The target was an HTH luxR-type domain-containing protein from the PVC group, possibly a single domain of it.

Target sequence: MKQRVLLQVGESSDGEVPPDLTLLSNRELEVFQLIGRGRQTREIADSLNLSVKTIETYRGNIKAKLKLDTSTDLICRAVRWAVEQGLQ

Starting binder sequence: SNEKLRELLKIISASSRNAIREIAEKYKKGDRSEESKEKAEEAIRKVMRNFIELYPLALRKLREEEQ

This is the structural model for those sequences.
């Protein structure tokens, strides 16, 4: 079962969930949310018990899926989502 | 409430610093040419523009949560 879908699906029927975020896997969404809370790659790796290299791979996949060109674009997009959600 | 707003403002500040740090590290690890310096400076300006827009949004969330 995909945790990501359960956390968001029931309450955004009015079109509040950005469609591109539905493209992220559960792990990708976790990484994206931690970036949006101001966590550095090393901190994310430690909290998920993964290597830094693995987190960089997830960041690359997220950028591709969201059509973001740079690491800066990724960070900015993730923080904007966190602000829009009020840190849910 | 005010605690949630304070947390949002901290996240915006920390995230902008993280983005600038990544730009600076990329510049330091590269050839440090004038072209690379100009690219890093433009990237930093982009960070500042993008994150400046988030402060009014965070303040609006505070007003919404008061009532």
């Amino acid at each position: 079962m995909k945790q990501r879908v359960l956390l968001q699906v029931g309450e955004s029927s009015d079109g509040e969930v950005p469609p591109d975020l539905t493209l992220l896997s559960n792990r990708e969404l976790e990484v994206f949310q931690l970036i949006g809370r101001g966590r550095q790659t090393r901190e994310i790796a430690d909290s998920l018990n993964l290597s830094v290299k693995t987190i960089e791979t997830y960041r690359g996949n997220i950028k591709a899926k969201l059509k973001l060109d740079t690491s800066t674009d990724l960070i900015c997009r993730a923080v904007r989502w966190a602000v829009e959600q009020g840190l849910q | 409430s005010n605690e949630k707003l304070r947390e949002l403002l901290k996240i915006i500040s920390a995230s902008s610093r993280n983005a600038i740090r990544e730009i600076a590290e990329k510049y330091k690890k590269g050839d440090r040419s004038e072209e690379s310096k100009e690219k890093a400076e433009e990237a930093i300006r982009k960070v500042m523009r993008n994150f400046i827009e988030l402060y009014p949004l965070a303040l609006r969330k505070l007003r919404e949560e008061e009532q």

Every structure and binding outcome described here came from computational prediction rather than measurement.

## Variant 1: E7A

E7A reduced predicted binding relative to the starting design, the first incumbent. In binder helix 1, E7 had formed a salt bridge with target R37 and rested against target L87. Alanine, short and uncharged, kept neither interaction, and a new contact between binder A19 and target I75 apparently did not compensate.

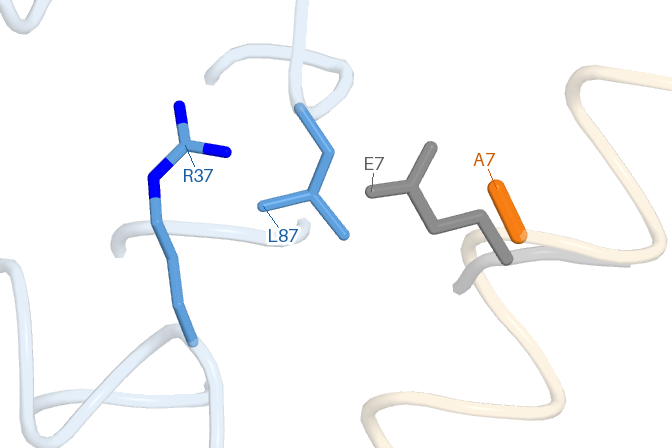
E7A beside target R37 and L87, with the old side chain in gray, the new one in orange and target residues in blue. Only one of the repeated predictions is pictured each time, with dashes for its possible hydrogen bonds; the text follows the consensus of the predictions, so the two can differ.

## Variant 2: I12M

With I12M, predicted binding was essentially unchanged, and the incumbent stayed. I12 in helix 1 had leaned on target V83, whereas methionine only grazed target V79. Binder L8 also lost touch with V83, so these particular hydrophobic contacts seemed to contribute little.

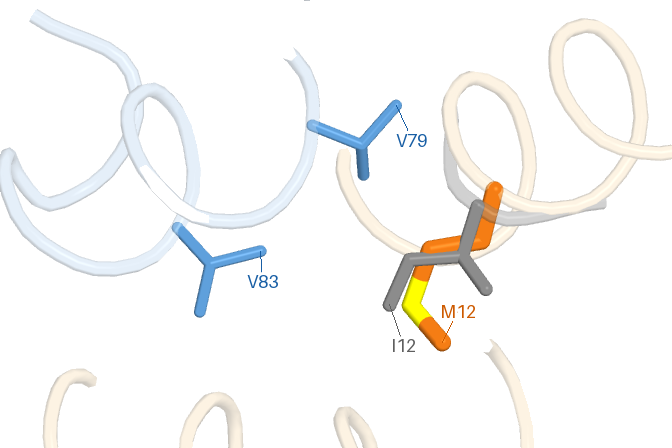
I12M with target V79 and V83.

## Variant 3: N50H

N50H was predicted to be neutral and was not kept. Histidine sat against target C76 from helix 2, as asparagine had. Elsewhere, binder N18 lost its hydrogen bond to the target G38 backbone, and binder E22 its salt bridge to target R59. The contacts did not explain why these losses carried no evident cost.

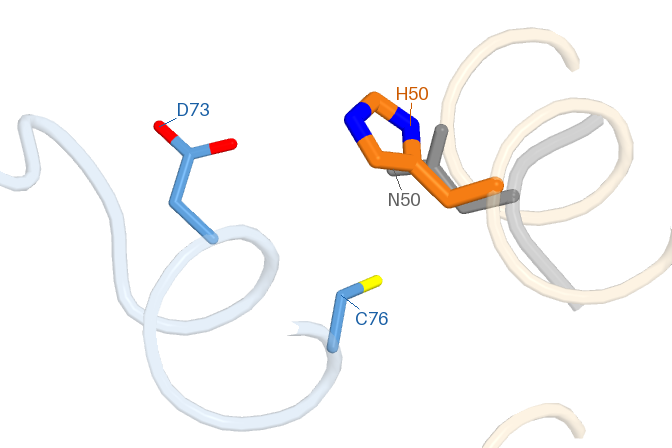
N50H near target D73 and C76.

## Variant 4: A58Y

The A58Y variant was predicted to bind worse. A58 in helix 2 had only brushed target V83, and with tyrosine there the binder could not be placed reliably. The ring may have been too bulky for the site, though the uncertain structure left that a guess.

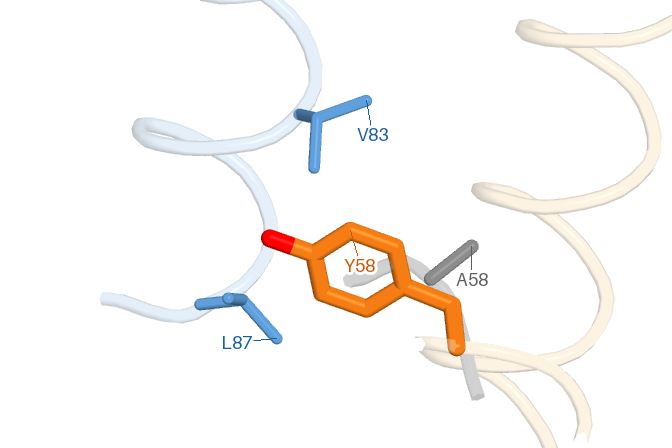
A58Y with target V83 and L87.

## Variant 5: L8Y

L8Y greatly increased predicted affinity, and the variant became the incumbent. Leucine in helix 1 had contacted target V83 and L87; tyrosine kept both and also reached target G86, while binder I12 came away from V83. Glycine leaves its backbone accessible, so the broad aromatic ring probably covered this patch more fully than leucine could.

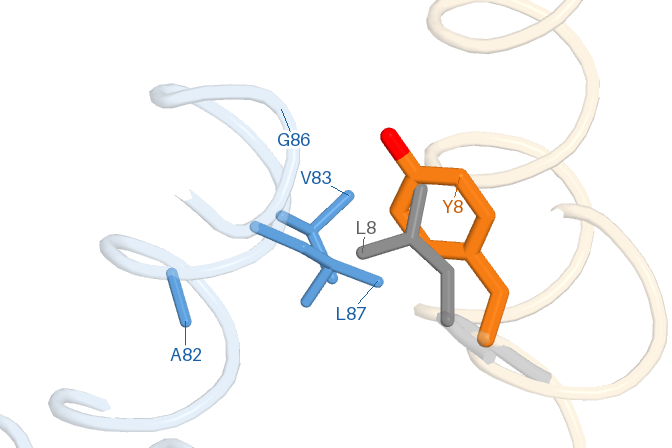
L8Y among target A82, V83, G86 and L87.

## Variant 6: K46Y

Against the new incumbent, K46Y was predicted to diminish binding. K46 in helix 2 had made a salt bridge with target D73. Tyrosine hydrogen-bonded to that aspartate and lay against target T72, but these neutral interactions were apparently worth less than the charge pair.

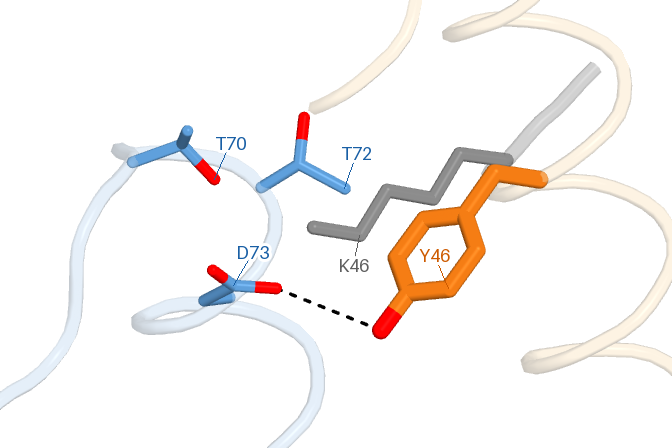
K46Y beside target T70, T72 and D73.

## Variant 7: E22D

Predicted affinity decreased sharply with E22D. Glutamate in helix 1 had formed a salt bridge with target R59, whereas aspartate merely skimmed target I75. The charge was the same, so the missing methylene likely left it short of the arginine. New contacts from binder N18 to target Q40 and binder N50 to target C76 did not make up the difference.

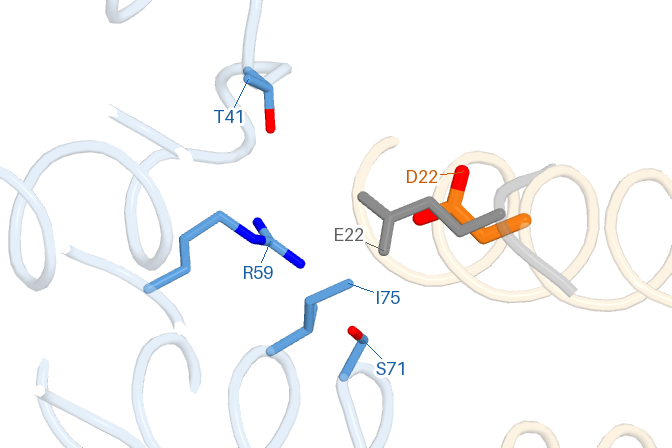
E22D with target T41, R59, S71 and I75.

## Variant 8: K61I

K61I was predicted to be strongly deleterious. Late in helix 2, K61 had lain along target V83 and G86 and hydrogen-bonded to the target E84 backbone. Isoleucine lacks both the reach and the amino group for that arrangement. This was a plausible cause, but the variant's placement was too uncertain to assign new contacts.

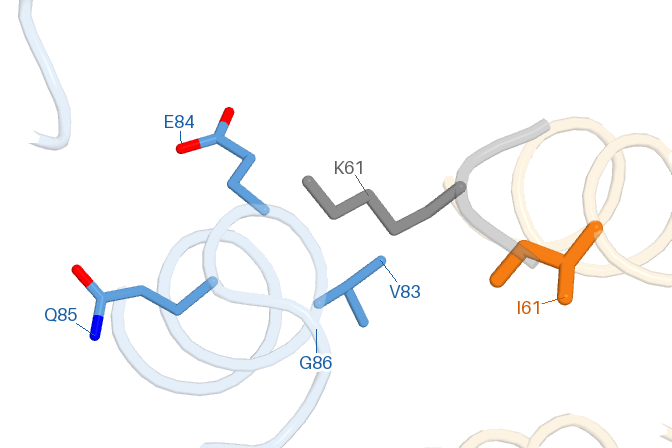
K61I, overlaid on the incumbent's pose, with target V83, E84, Q85 and G86.

## Variant 9: L57A+A58L

Together, L57A+A58L greatly reduced predicted binding. In helix 2, L57 had rested on target V83, which A58 scarcely reached. After the swaps the binder shifted, with A57 meeting target L87 and L58 covering target V83, G86 and L87.

Binder Y8 left V83 and picked up target A82 and Q85, while binder K4 lost its hydrogen bond to the target G86 backbone. L58 may have competed with Y8 for the same patch, although neither swap was tested alone.

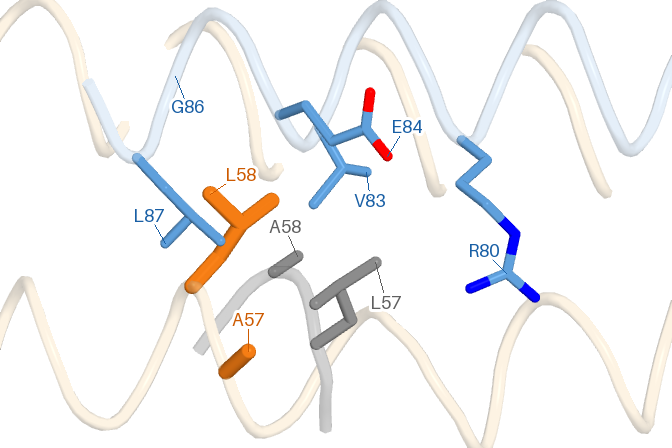
L57A+A58L with target R80, V83, E84, G86 and L87.

## Variant 10: I23Y

The I23Y variant was predicted to bind far worse. Both side chains at this helix 1 position made only marginal contact with target T72. Farther away, binder E7 lost target R37 and L87, and binder I11 also lost L87, despite gains that included a salt bridge from binder E53 to target R80. The larger ring may have acted indirectly, altering how the helices sat.

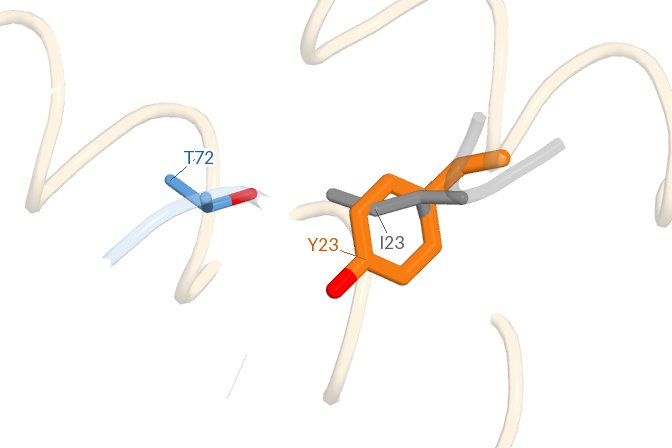
I23Y near target T72.

## Variant 11: F51W

F51W caused a large decrease in predicted affinity. From helix 2, F51 had nestled against target I75 and C76. Tryptophan found no lasting contact, and binder V47 lost target T72. Binder A19 and N50 picked up I75 and C76, respectively, but the site appeared to suit a single ring better than the larger indole.

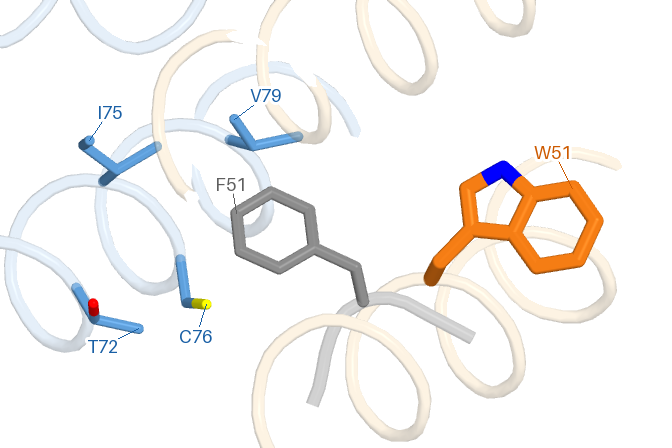
F51W with target T72, I75, C76 and V79.

## Variant 12: E7N

E7N was predicted to diminish binding greatly. Asparagine gave up the salt bridge to target R37 and retained only a glancing contact with target L87; binder K4 also lost its hydrogen bond to target G86. As with alanine, a shorter, neutral side chain seemed unable to secure this end of helix 1.

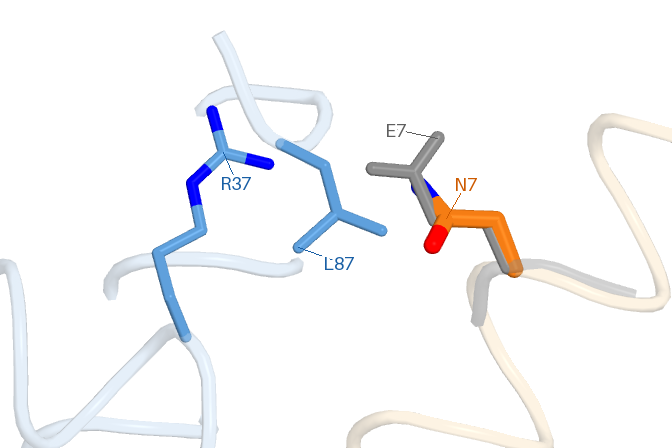
E7N beside target R37 and L87.

## Variant 13: I11V+A40L

Predicted binding improved with I11V+A40L, and both swaps joined L8Y in the incumbent. V11 in helix 1 kept isoleucine's contacts with target R37 and L87, while position 40 in helix 2 had no persistent target contact before or after. Binder N50 gained contact with target C76. Valine might have fitted more neatly, or leucine might have steadied the binder's fold, but the contacts did not settle which swap mattered.

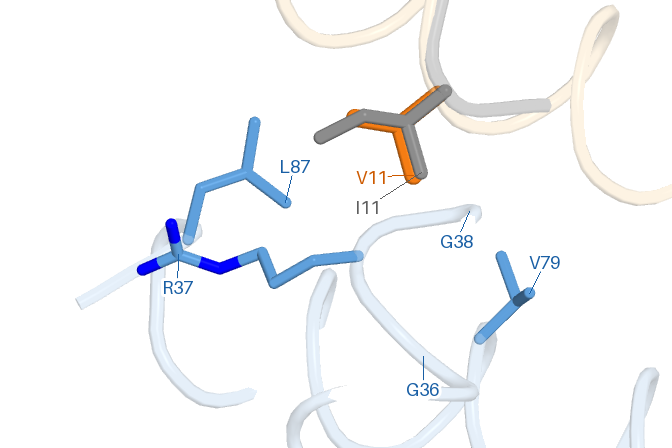
I11V with target G36, R37, G38, V79 and L87.

## Variant 14: E22W

With E22W, predicted binding was severely reduced. In the incumbent, E22 had both a salt bridge to target R59 and a hydrogen bond to target S71. Tryptophan simply lay against S71, and added packing by binder I23 and F51 did not offset the loss. Taken with E22D, this suggested that the site needed both negative charge and sufficient length.

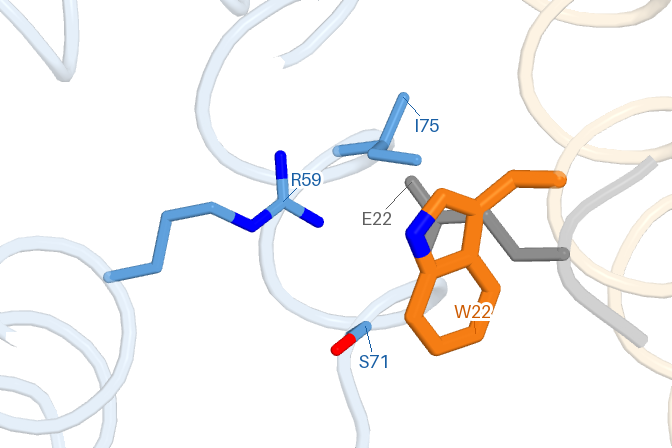
E22W near target R59, S71 and I75.

## Variant 15: N50Q

N50Q was predicted to boost binding and was carried forward. Asparagine had rested on target C76, whereas glutamine hydrogen-bonded to target D73. Along helix 2, binder L54 gained target C76 and binder L57 gained target R80. The longer, flexible amide probably reached a partner that neither asparagine nor histidine had engaged, and may have helped the neighboring leucines settle.

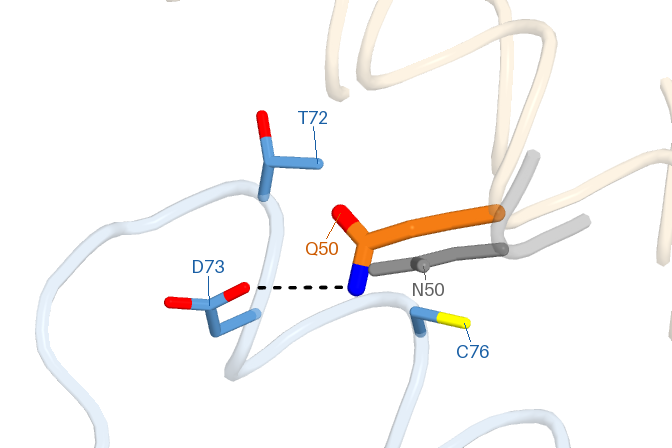
N50Q with target T72, D73 and C76.

## Variant 16: K46Y+E65L

The pair K46Y+E65L was predicted to be deleterious. Y46 again traded the salt bridge with target D73 for a hydrogen bond and contact with target T72, and binder Q50 lost its own bond to D73. Near the end of helix 2, position 65 only grazed target G86 with either side chain. K46Y was the likelier cause, having reduced predicted binding by itself earlier.

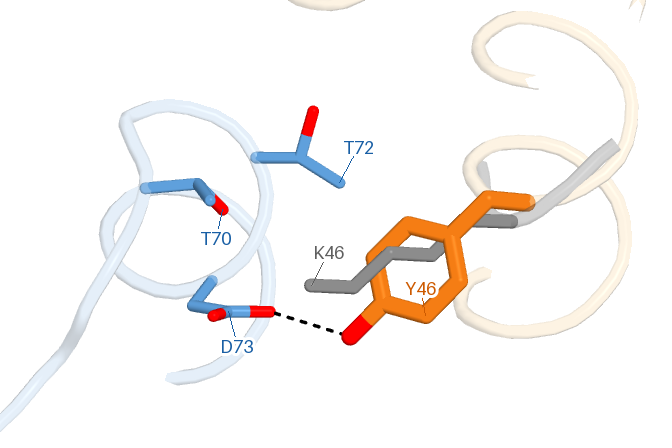
K46Y with target T70, T72 and D73.

## Variant 17: S16Q

S16Q left predicted binding about the same and was not retained. Neither serine nor glutamine at this helix 1 position engaged the target consistently, which probably explained the indifference.

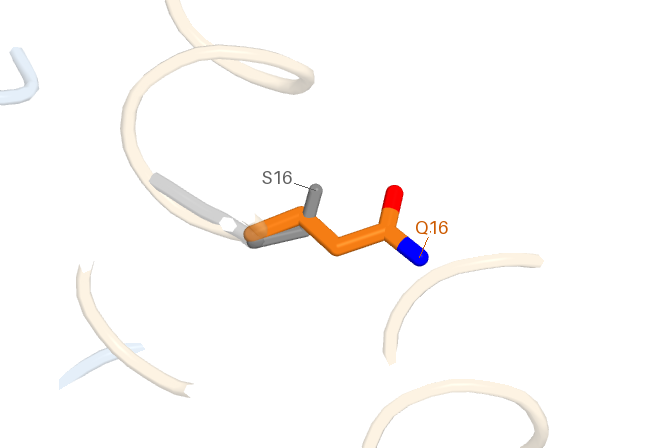
S16Q, with no target residue close enough to draw.

## What the predictions favored

The best design carried L8Y+I11V+A40L+N50Q. It was predicted to bind far better than the start, with a confidently modelled interface.

Final binder sequence: SNEKLREYLKVISASSRNAIREIAEKYKKGDRSEESKEKLEEAIRKVMRQFIELYPLALRKLREEEQ

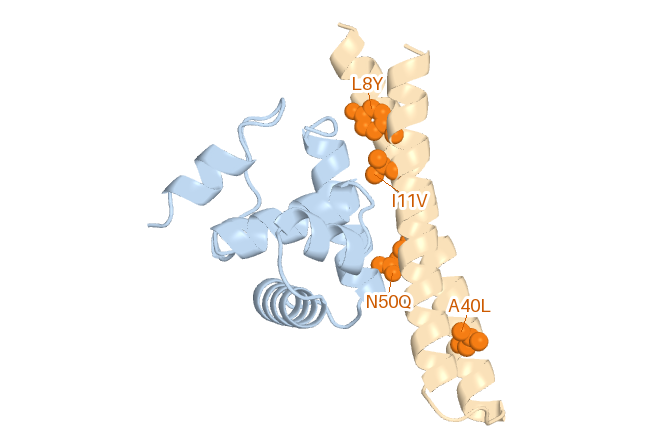
The final complex, with the target in pale blue, the binder in pale orange and side chains that differ from the start as orange spheres.

On binder helix 1, the predictions favored tyrosine at position 8 over target V83, G86 and L87, with a branched aliphatic residue at 11 against target R37 and L87. Position 22 did best with glutamate, which reached target R59 and S71. Glutamate also beat shorter, neutral residues at 7, although the final model retained only its contact with target L87, without the R37 salt bridge.

On binder helix 2, they favored lysine at 46 and glutamine at 50 as partners for target D73, phenylalanine at 51 against target I75 and C76, and lysine at 61 reaching the target E84 backbone. Binder L54 and L57 supplied the packing in between, across target C76, V79, R80 and V83.

The predictions disfavored replacing the long, charged side chains at binder positions 7, 22, 46 and 61, and placing larger aromatics at 23, 51 or 58. Extra bulk was predicted to help where it extended existing packing, as at 8, or reached a polar partner, as at 50.